# A nanobody against a DUF86 domain-containing protein

The target is a DUF86 domain-containing protein from Geminicoccus.

Target sequence: MTAPRDITIWLQDIQDATNEALHFLGAVDLEHYLSDRMRCLAVERLLLLIGDAALKAGQQDPAAMETLRDLPKIVALRNRIANGYWLTDHHLVHGLAERVLPDLLTDLQRLLERIDAGRAESRYEAGETQPD

Starting nanobody, numbered sequentially: QVQLVESGGGLVQPGGSLRLSCAASGFTFRHYAMSWVRQAPGEGFEWVSSIITSGIVFDGDSAKGRFTTSRDDAKNTLYLQMSNLQPEDTGVYYCATNNRPGNLRGIDSWGQGTQVTVSS

The predicted pose of the binder on its target:
Amino acid sequence: MTAPRDITIWLQDIQDATNEALHFLGAVDLEHYLSDRMRCLAVERLLLLIGDAALKAGQQDPAAMETLRDLPKIVALRNRIANGYWLTDHHLVHGLAERVLPDLLTDLQRLLERIDAGRAESRYEAGETQPD
Amino acid sequence: QVQLVESGGGLVQPGGSLRLSCAASGFTFRHYAMSWVRQAPGEGFEWVSSIITSGIVFDGDSAKGRFTTSRDDAKNTLYLQMSNLQPEDTGVYYCATNNRPGNLRGIDSWGQGTQVTVSS
Repeated sequence: MTAPRDITIWLQDIQDATNEALHFLGAVDLEHYLSDRMRCLAVERLLLLIGDAALKAGQQDPAAMETLRDLPKIVALRNRIANGYWLTDHHLVHGLAERVLPDLLTDLQRLLERIDAGRAESRYEAGETQPD
Repeated sequence: QVQLVESGGGLVQPGGSLRLSCAASGFTFRHYAMSWVRQAPGEGFEWVSSIITSGIVFDGDSAKGRFTTSRDDAKNTLYLQMSNLQPEDTGVYYCATNNRPGNLRGIDSWGQGTQVTVSS
């Protein structure tokens, strides 16, 4: 018997990739970012991971994913990157990611906290959580 | 309410070591990137290090080679192991939640800080 796929695995992947992308975006100013092709490509790869995990999480719980502001913009950005056109417009990628990812991270933290709280309540009501 | 309580500071001689701890409560610690930040007397804040939810650590220039940042999500605790301390490391060390690891602009919540004094 396989356990049900845990949506929090996808949400944690989004969280980790978003944190890393924000580090790369925030470590340098825009001019340095645009001249650093490895950094640009690293952010684009992380956005692909974010978009892929968001699509998978959305298949499991679309209502939960609706609480994440601007997630459709991230998925749209992921789709543009996946189609290969983004190599010439790192400025657009930088601008959209800088505006959207911090709010996504905040909303994601709140969603994960709600899921954890709901699971803790369910285990307590069922008598499954007992301290040693 | 988010609470962050730093401890482990003190007076040490140059070359010495300290381990700082930050006990977190009021939020689900494992869902937050965390940072260490310091302030020397009369100076602005300096980012020391960040650790994200995956455990990846980003070090500022002051931390590279001397400081090790870690987290224990089961204990809701952030750690900073400092070695080979020098007088310029003197300051108040703060634990913080951070939405932009490695960047002071991303700090949401701060602890009260713990004093580290390195003096010969």

All structures and effects described here come from computational prediction, not from measurement.

## H31Y

With H31Y in CDR1, the nanobody is predicted to bind more tightly. Tyrosine keeps the histidine's contacts with target Q15, L112 and D116, spreads against Q12 and E113, and adds a backbone hydrogen bond to Q109. The larger ring probably covers more of this helical surface while remaining able to hydrogen-bond. This becomes the working design.

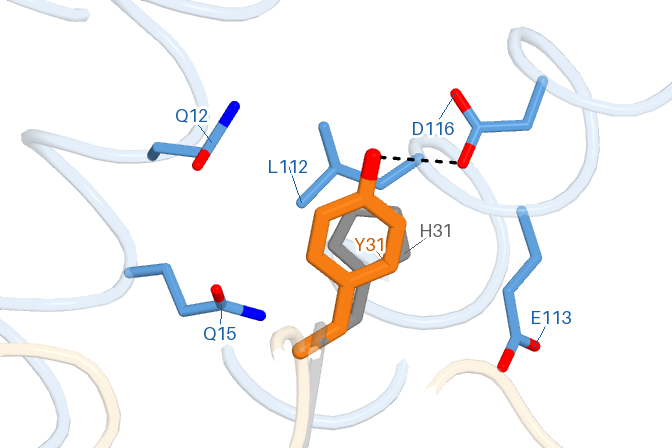
H31Y beside target Q12, Q15, L112, E113 and D116, with the old side chain gray, the new one orange and target residues blue. Each close-up shows one of several predicted models, with close polar atoms joined by dashes; the description keeps to bonds found in a majority of the models.

## I52M

The predicted effect of I52M in CDR2 is strongly negative. Isoleucine rests against target N19 and E20, whereas methionine touches only N19. Binder T53 and S54 also lose packing against target Q15 and D16. A compact, branched side chain may support this loop better than a flexible one, and I52 stays.

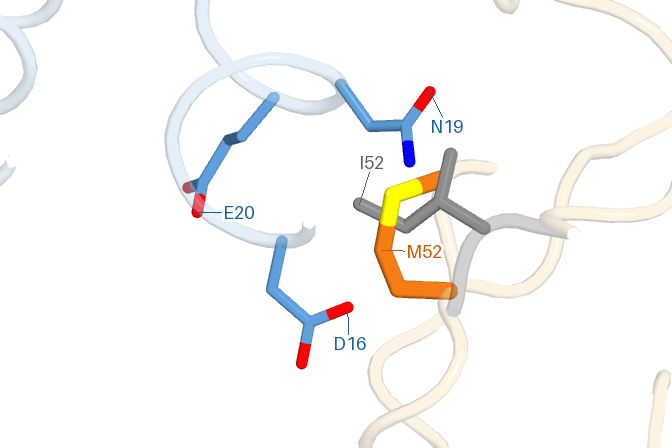
I52M with target D16, N19 and E20.

## Y32H/F58T

Combining Y32H in CDR1 with F58T in CDR2 gives much weaker predicted binding. Histidine still meets target Q109 but loses the tyrosine's packing and hydrogen bond with E113. Threonine keeps contact with target H23 and hydrogen-bonds to it, while binder P101 loses its own bond there. Either smaller side chain could be responsible, and neither is kept.

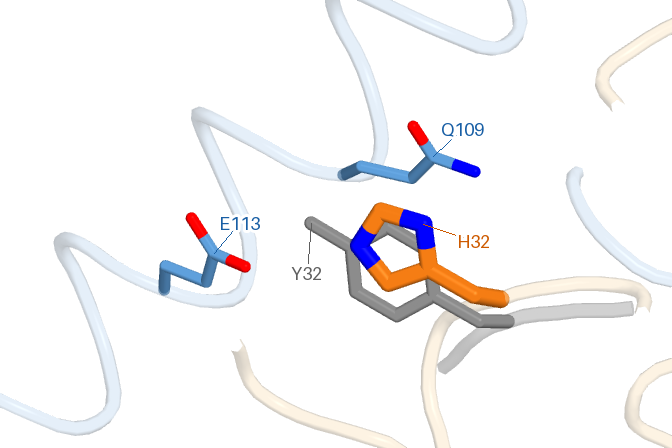
Y32H with target Q109 and E113.

## A33T/I52F

The design carrying A33T in CDR1 and I52F is predicted to bind far more weakly. Threonine hydrogen-bonds to target N19, which alanine only grazes, and phenylalanine retains the isoleucine's contacts with N19 and E20. However, binder T53 loses contact with target Q15 and N19, and Y31 loses its bond to target Q109. The added bulk may displace these neighbors, and the pair is dropped.

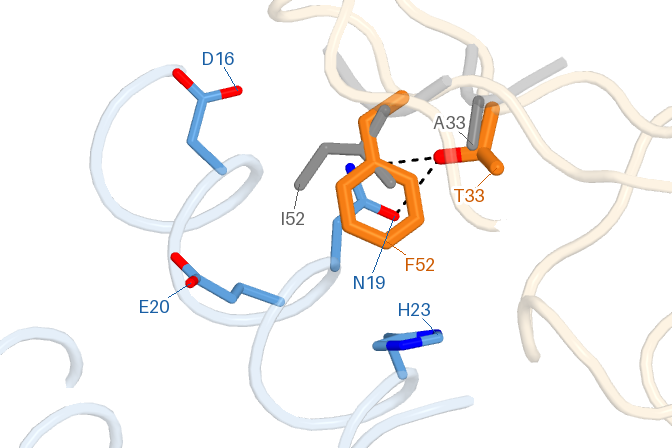
A33T/I52F with target D16, N19, E20 and H23.

## A33V/P101V

For A33V together with P101V in CDR3, the predicted effect is positive. V33 reaches target Q15. V101 lies against target N19 and forms a backbone hydrogen bond to it, replacing the proline's bond to H23. Unlike proline, valine has a backbone NH to donate, which may help.

The nanobody also moves on the target: its T28 gains hydrogen bonds to target D116 as its R30 loses a salt bridge there, and its Y31 gives up target Q109 and E113 while gaining T8. Neither valine can be credited alone. The working design is now H31Y/A33V/P101V.

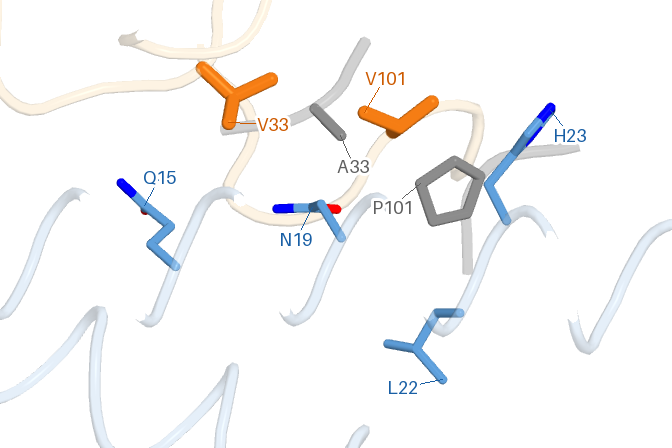
A33V/P101V with target Q15, N19, L22 and H23.

## T53S

T53S in CDR2 weakens predicted binding. Serine preserves the side-chain and backbone hydrogen bonds to target D16 but loses contact with Q12, suggesting that threonine's methyl group matters. CDR1 also rearranges, gaining some contacts but losing bonds to target D116 and R119. T53 is retained.

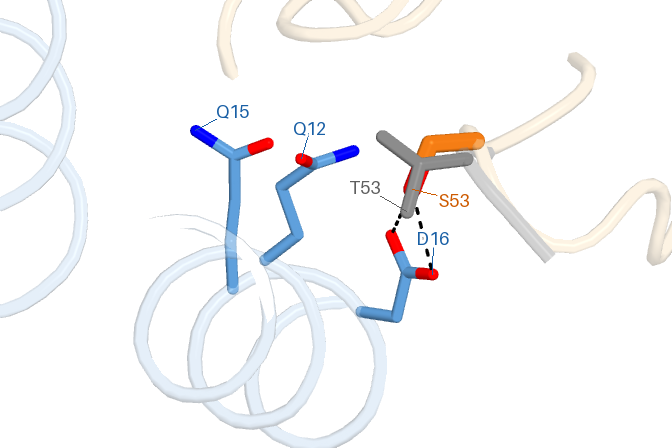
T53S with target Q12, Q15 and D16.

## T53N/F58L

Much weaker binding is predicted for T53N/F58L. Asparagine hydrogen-bonds to target Q15 and D16 but, like serine, loses Q12. Leucine touches target H23 without reaching E20 as phenylalanine does. CDR1 again loses bonds to target D116 and R119. The extra polar contact apparently cannot offset these losses, and both substitutions are set aside.

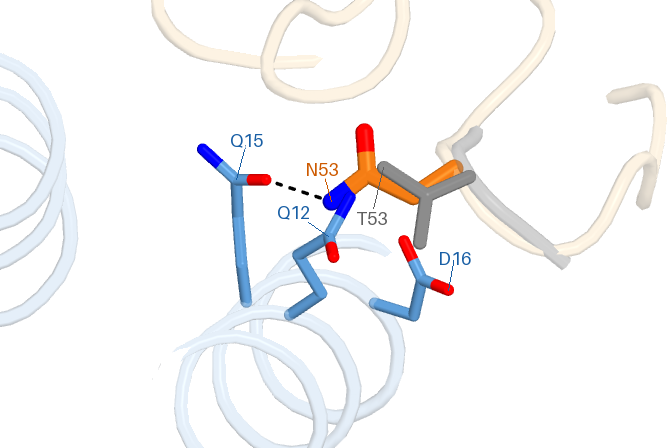
T53N with target Q12, Q15 and D16.

## I56F/R100N

With I56F in CDR2 and R100N in CDR3, the predicted effect is negative. Isoleucine only skims target E20, and phenylalanine finds no lasting partner. Arginine lies along target L22 and L105, while the shorter asparagine reaches only L105. Arginine's hydrocarbon stem plausibly suits these leucines, although this pair does not isolate its role. The working design stands.

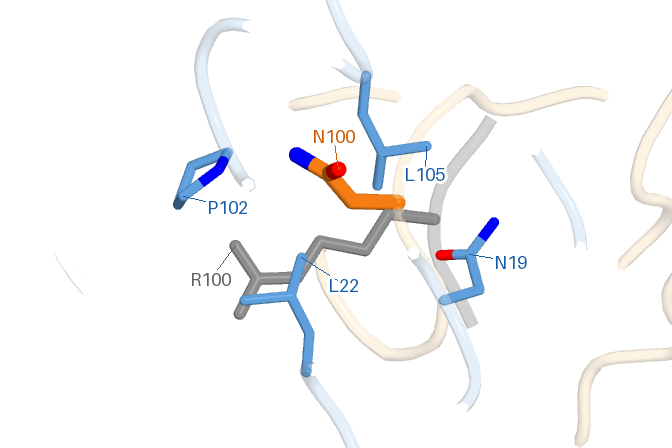
R100N with target N19, L22, P102 and L105.

## S54N

S54N in CDR2 leaves predicted binding about the same. Both residues hydrogen-bond to target D16 through the backbone, and asparagine adds some packing against it. A main-chain bond need not depend on the side chain, which may explain the tolerance. S54 remains.

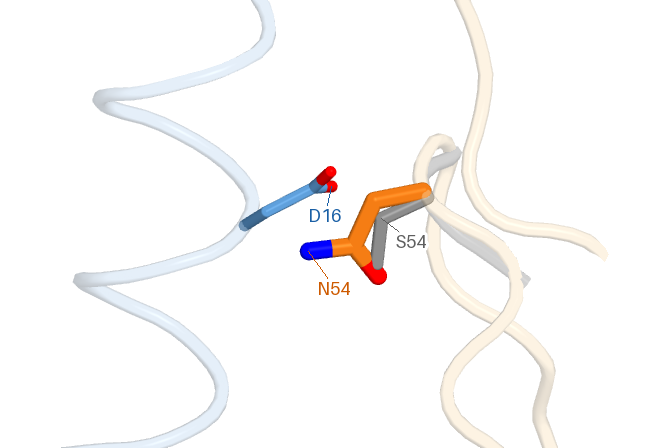
S54N with target D16.

## Y31L/S54M

The Y31L/S54M design is predicted to bind much more weakly. Leucine keeps target T8 and the backbone bond to Q15, and touches Q12, but loses the tyrosine's contact with D116 and hydrogen bond to R119. Methionine preserves the backbone bond to target D16. The contacts point toward position 31, without excluding a cost from methionine. Neither is carried forward.

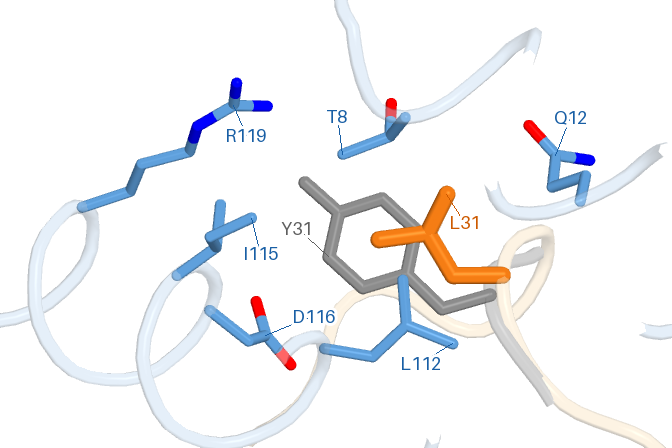
Y31L with target T8, Q12, L112, D116 and R119.

## Y32K/S54R

Y32K/S54R has a strongly negative predicted effect. Lysine forms a salt bridge with target E113 but forfeits the tyrosine's hydrogen bond to D116, and arginine maintains the backbone bond to target D16. Binder T28, Y31 and N99 lose bonds to target D116, R119 and N19, respectively. Complementary charge seems insufficient to offset this wider disruption, so the pair is discarded.

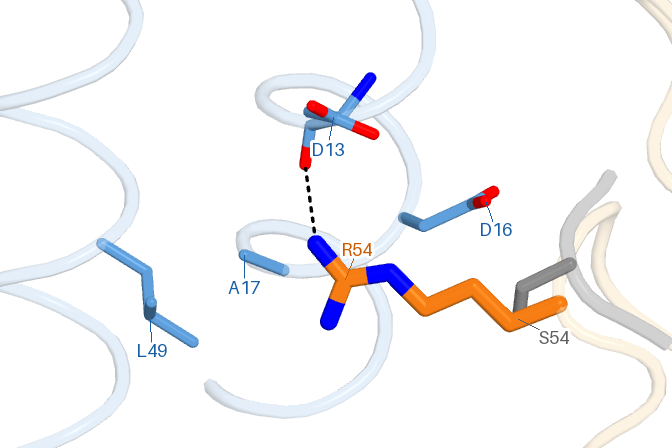
S54R with target D13, D16, A17 and L49.

## Y31Q/R100N

Predicted binding is far weaker with Y31Q/R100N. The nanobody adopts another orientation, in which neither new residue holds a stable contact with the target. Gone are the tyrosine's interactions with target T8, Q15, D116 and R119 and the arginine's with L22 and L105. Shrinking side chains in both CDR1 and CDR3 may leave too little to fix the binding mode. The working design is unchanged.

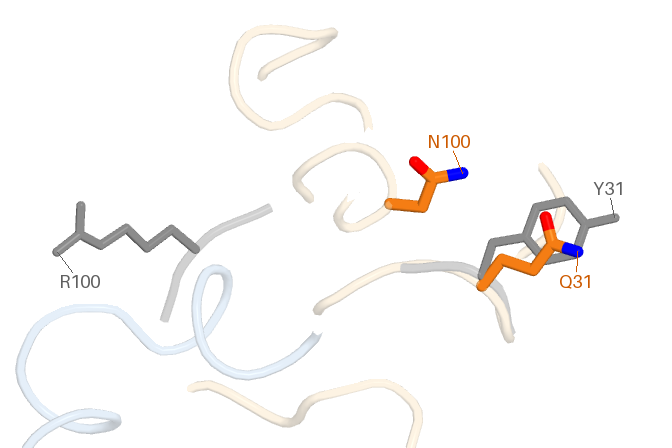
Y31Q/R100N, with the old binder laid onto the new pose and no target residue near enough to draw.

## Y31F/Y32H

Introducing Y31F/Y32H makes predicted binding much weaker. Phenylalanine sits against target Q12, L112 and D116 but, lacking a hydroxyl, loses the bond to R119. Histidine hydrogen-bonds to target Q109 and E113 in place of D116, while binder N99 and D108 lose their bonds to that glutamine. Aromatic rings alone appear insufficient here, and both tyrosines stay.

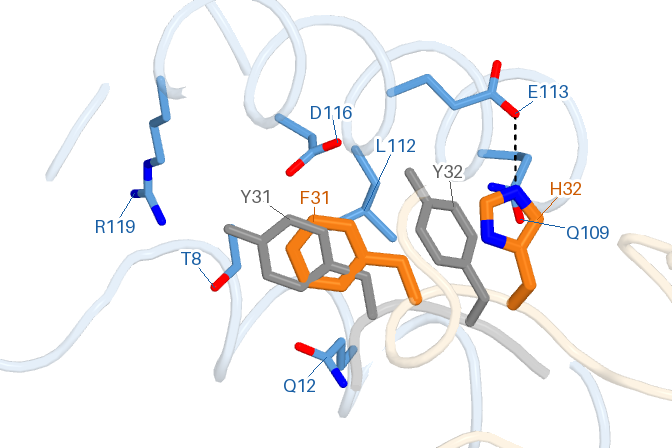
Y31F/Y32H with target T8, Q12, Q109, L112, E113, D116 and R119.

## V101Y

For V101Y, the predicted effect is large and negative. Valine's packing and backbone bond with target N19 disappear, and tyrosine merely brushes L22. As the nanobody shifts, binder R30 regains its salt bridge to target D116, but T28 loses its bonds there. The ring is probably too bulky for the place valine occupies, so V101 is kept.

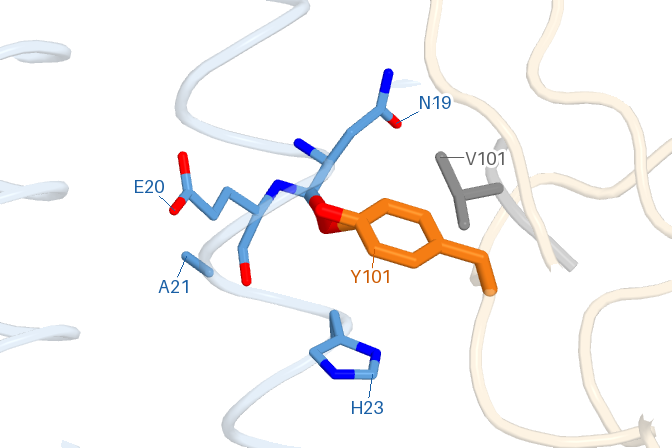
V101Y with target N19, E20, A21 and H23.

## Y31H

Reverting position 31 through Y31H gives a design predicted to bind more weakly. Histidine makes varied contacts, touching target T8 and L112 and hydrogen-bonding to Q12, Q15 and D116. Yet the bond to target R119 is absent, and binder T28 and Y32 each lose a bond to D116. Tyrosine may position the whole loop better, and it is retained.

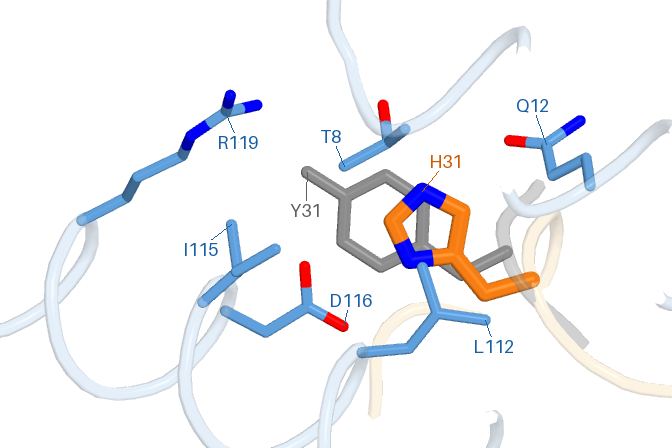
Y31H with target T8, Q12, L112, D116 and R119.

## S54K

With S54K, predicted binding is essentially unchanged. Lysine keeps the backbone bond to target D16, rests against that residue and adds a salt bridge to E20. The cost of desolvating the charges and restraining a flexible chain may cancel the attraction. Serine stays.

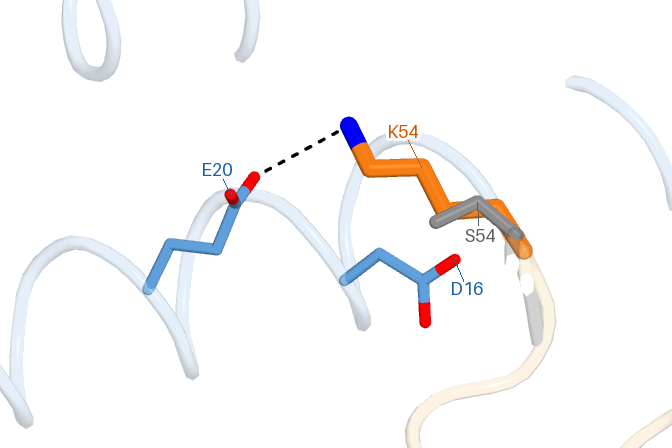
S54K with target D16 and E20.

## What the target wants from a binder

The best design is H31Y/A33V/P101V, which has a confidently modelled interface and is predicted to bind much more tightly than the starting nanobody.

Final sequence: QVQLVESGGGLVQPGGSLRLSCAASGFTFRYYVMSWVRQAPGEGFEWVSSIITSGIVFDGDSAKGRFTTSRDDAKNTLYLQMSNLQPEDTGVYYCATNNRVGNLRGIDSWGQGTQVTVSS

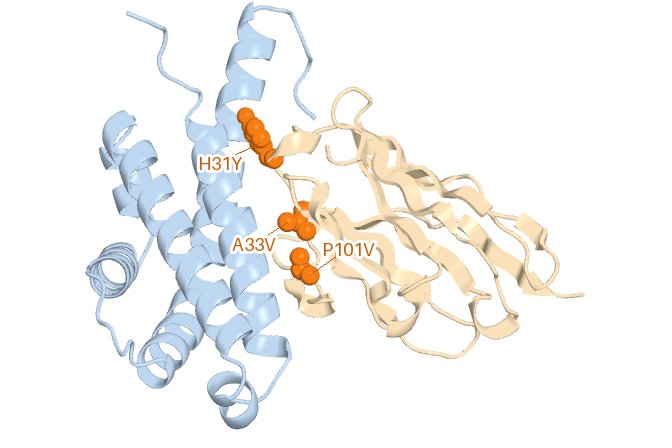
The final complex, with the target pale blue, the binder pale orange and side chains that differ from the start as orange spheres.

The predictions favor close packing combined with hydrogen bonds across the target's helices spanning T8 to H23 and P102 to R119. In CDR1, the clearest preference is tyrosine at 31, whose ring and hydroxyl suit target T8, D116 and R119. Binder T28 and Y32 also engage D116, although Y32 is replaced only alongside other changes.

In CDR2, the predictions favor branched I52 and T53, the latter offering both a hydroxyl and a methyl group near target D16 and Q12. Position 54 binds through its backbone and accepts serine, asparagine or lysine. The compact valines at 33 and 101, favored as a pair, meet target Q15 and N19. Paired substitutions give more tentative support to aromatic F58 against target E20 and H23, and to long R100 against L22 and L105.

The changes to avoid, by these predictions, are shrinking the CDR1 tyrosines, removing the branching at 52 or 53, and placing a large ring at 101. An added salt bridge or hydrogen bond does not by itself improve predicted binding, especially when neighboring residues lose their contacts.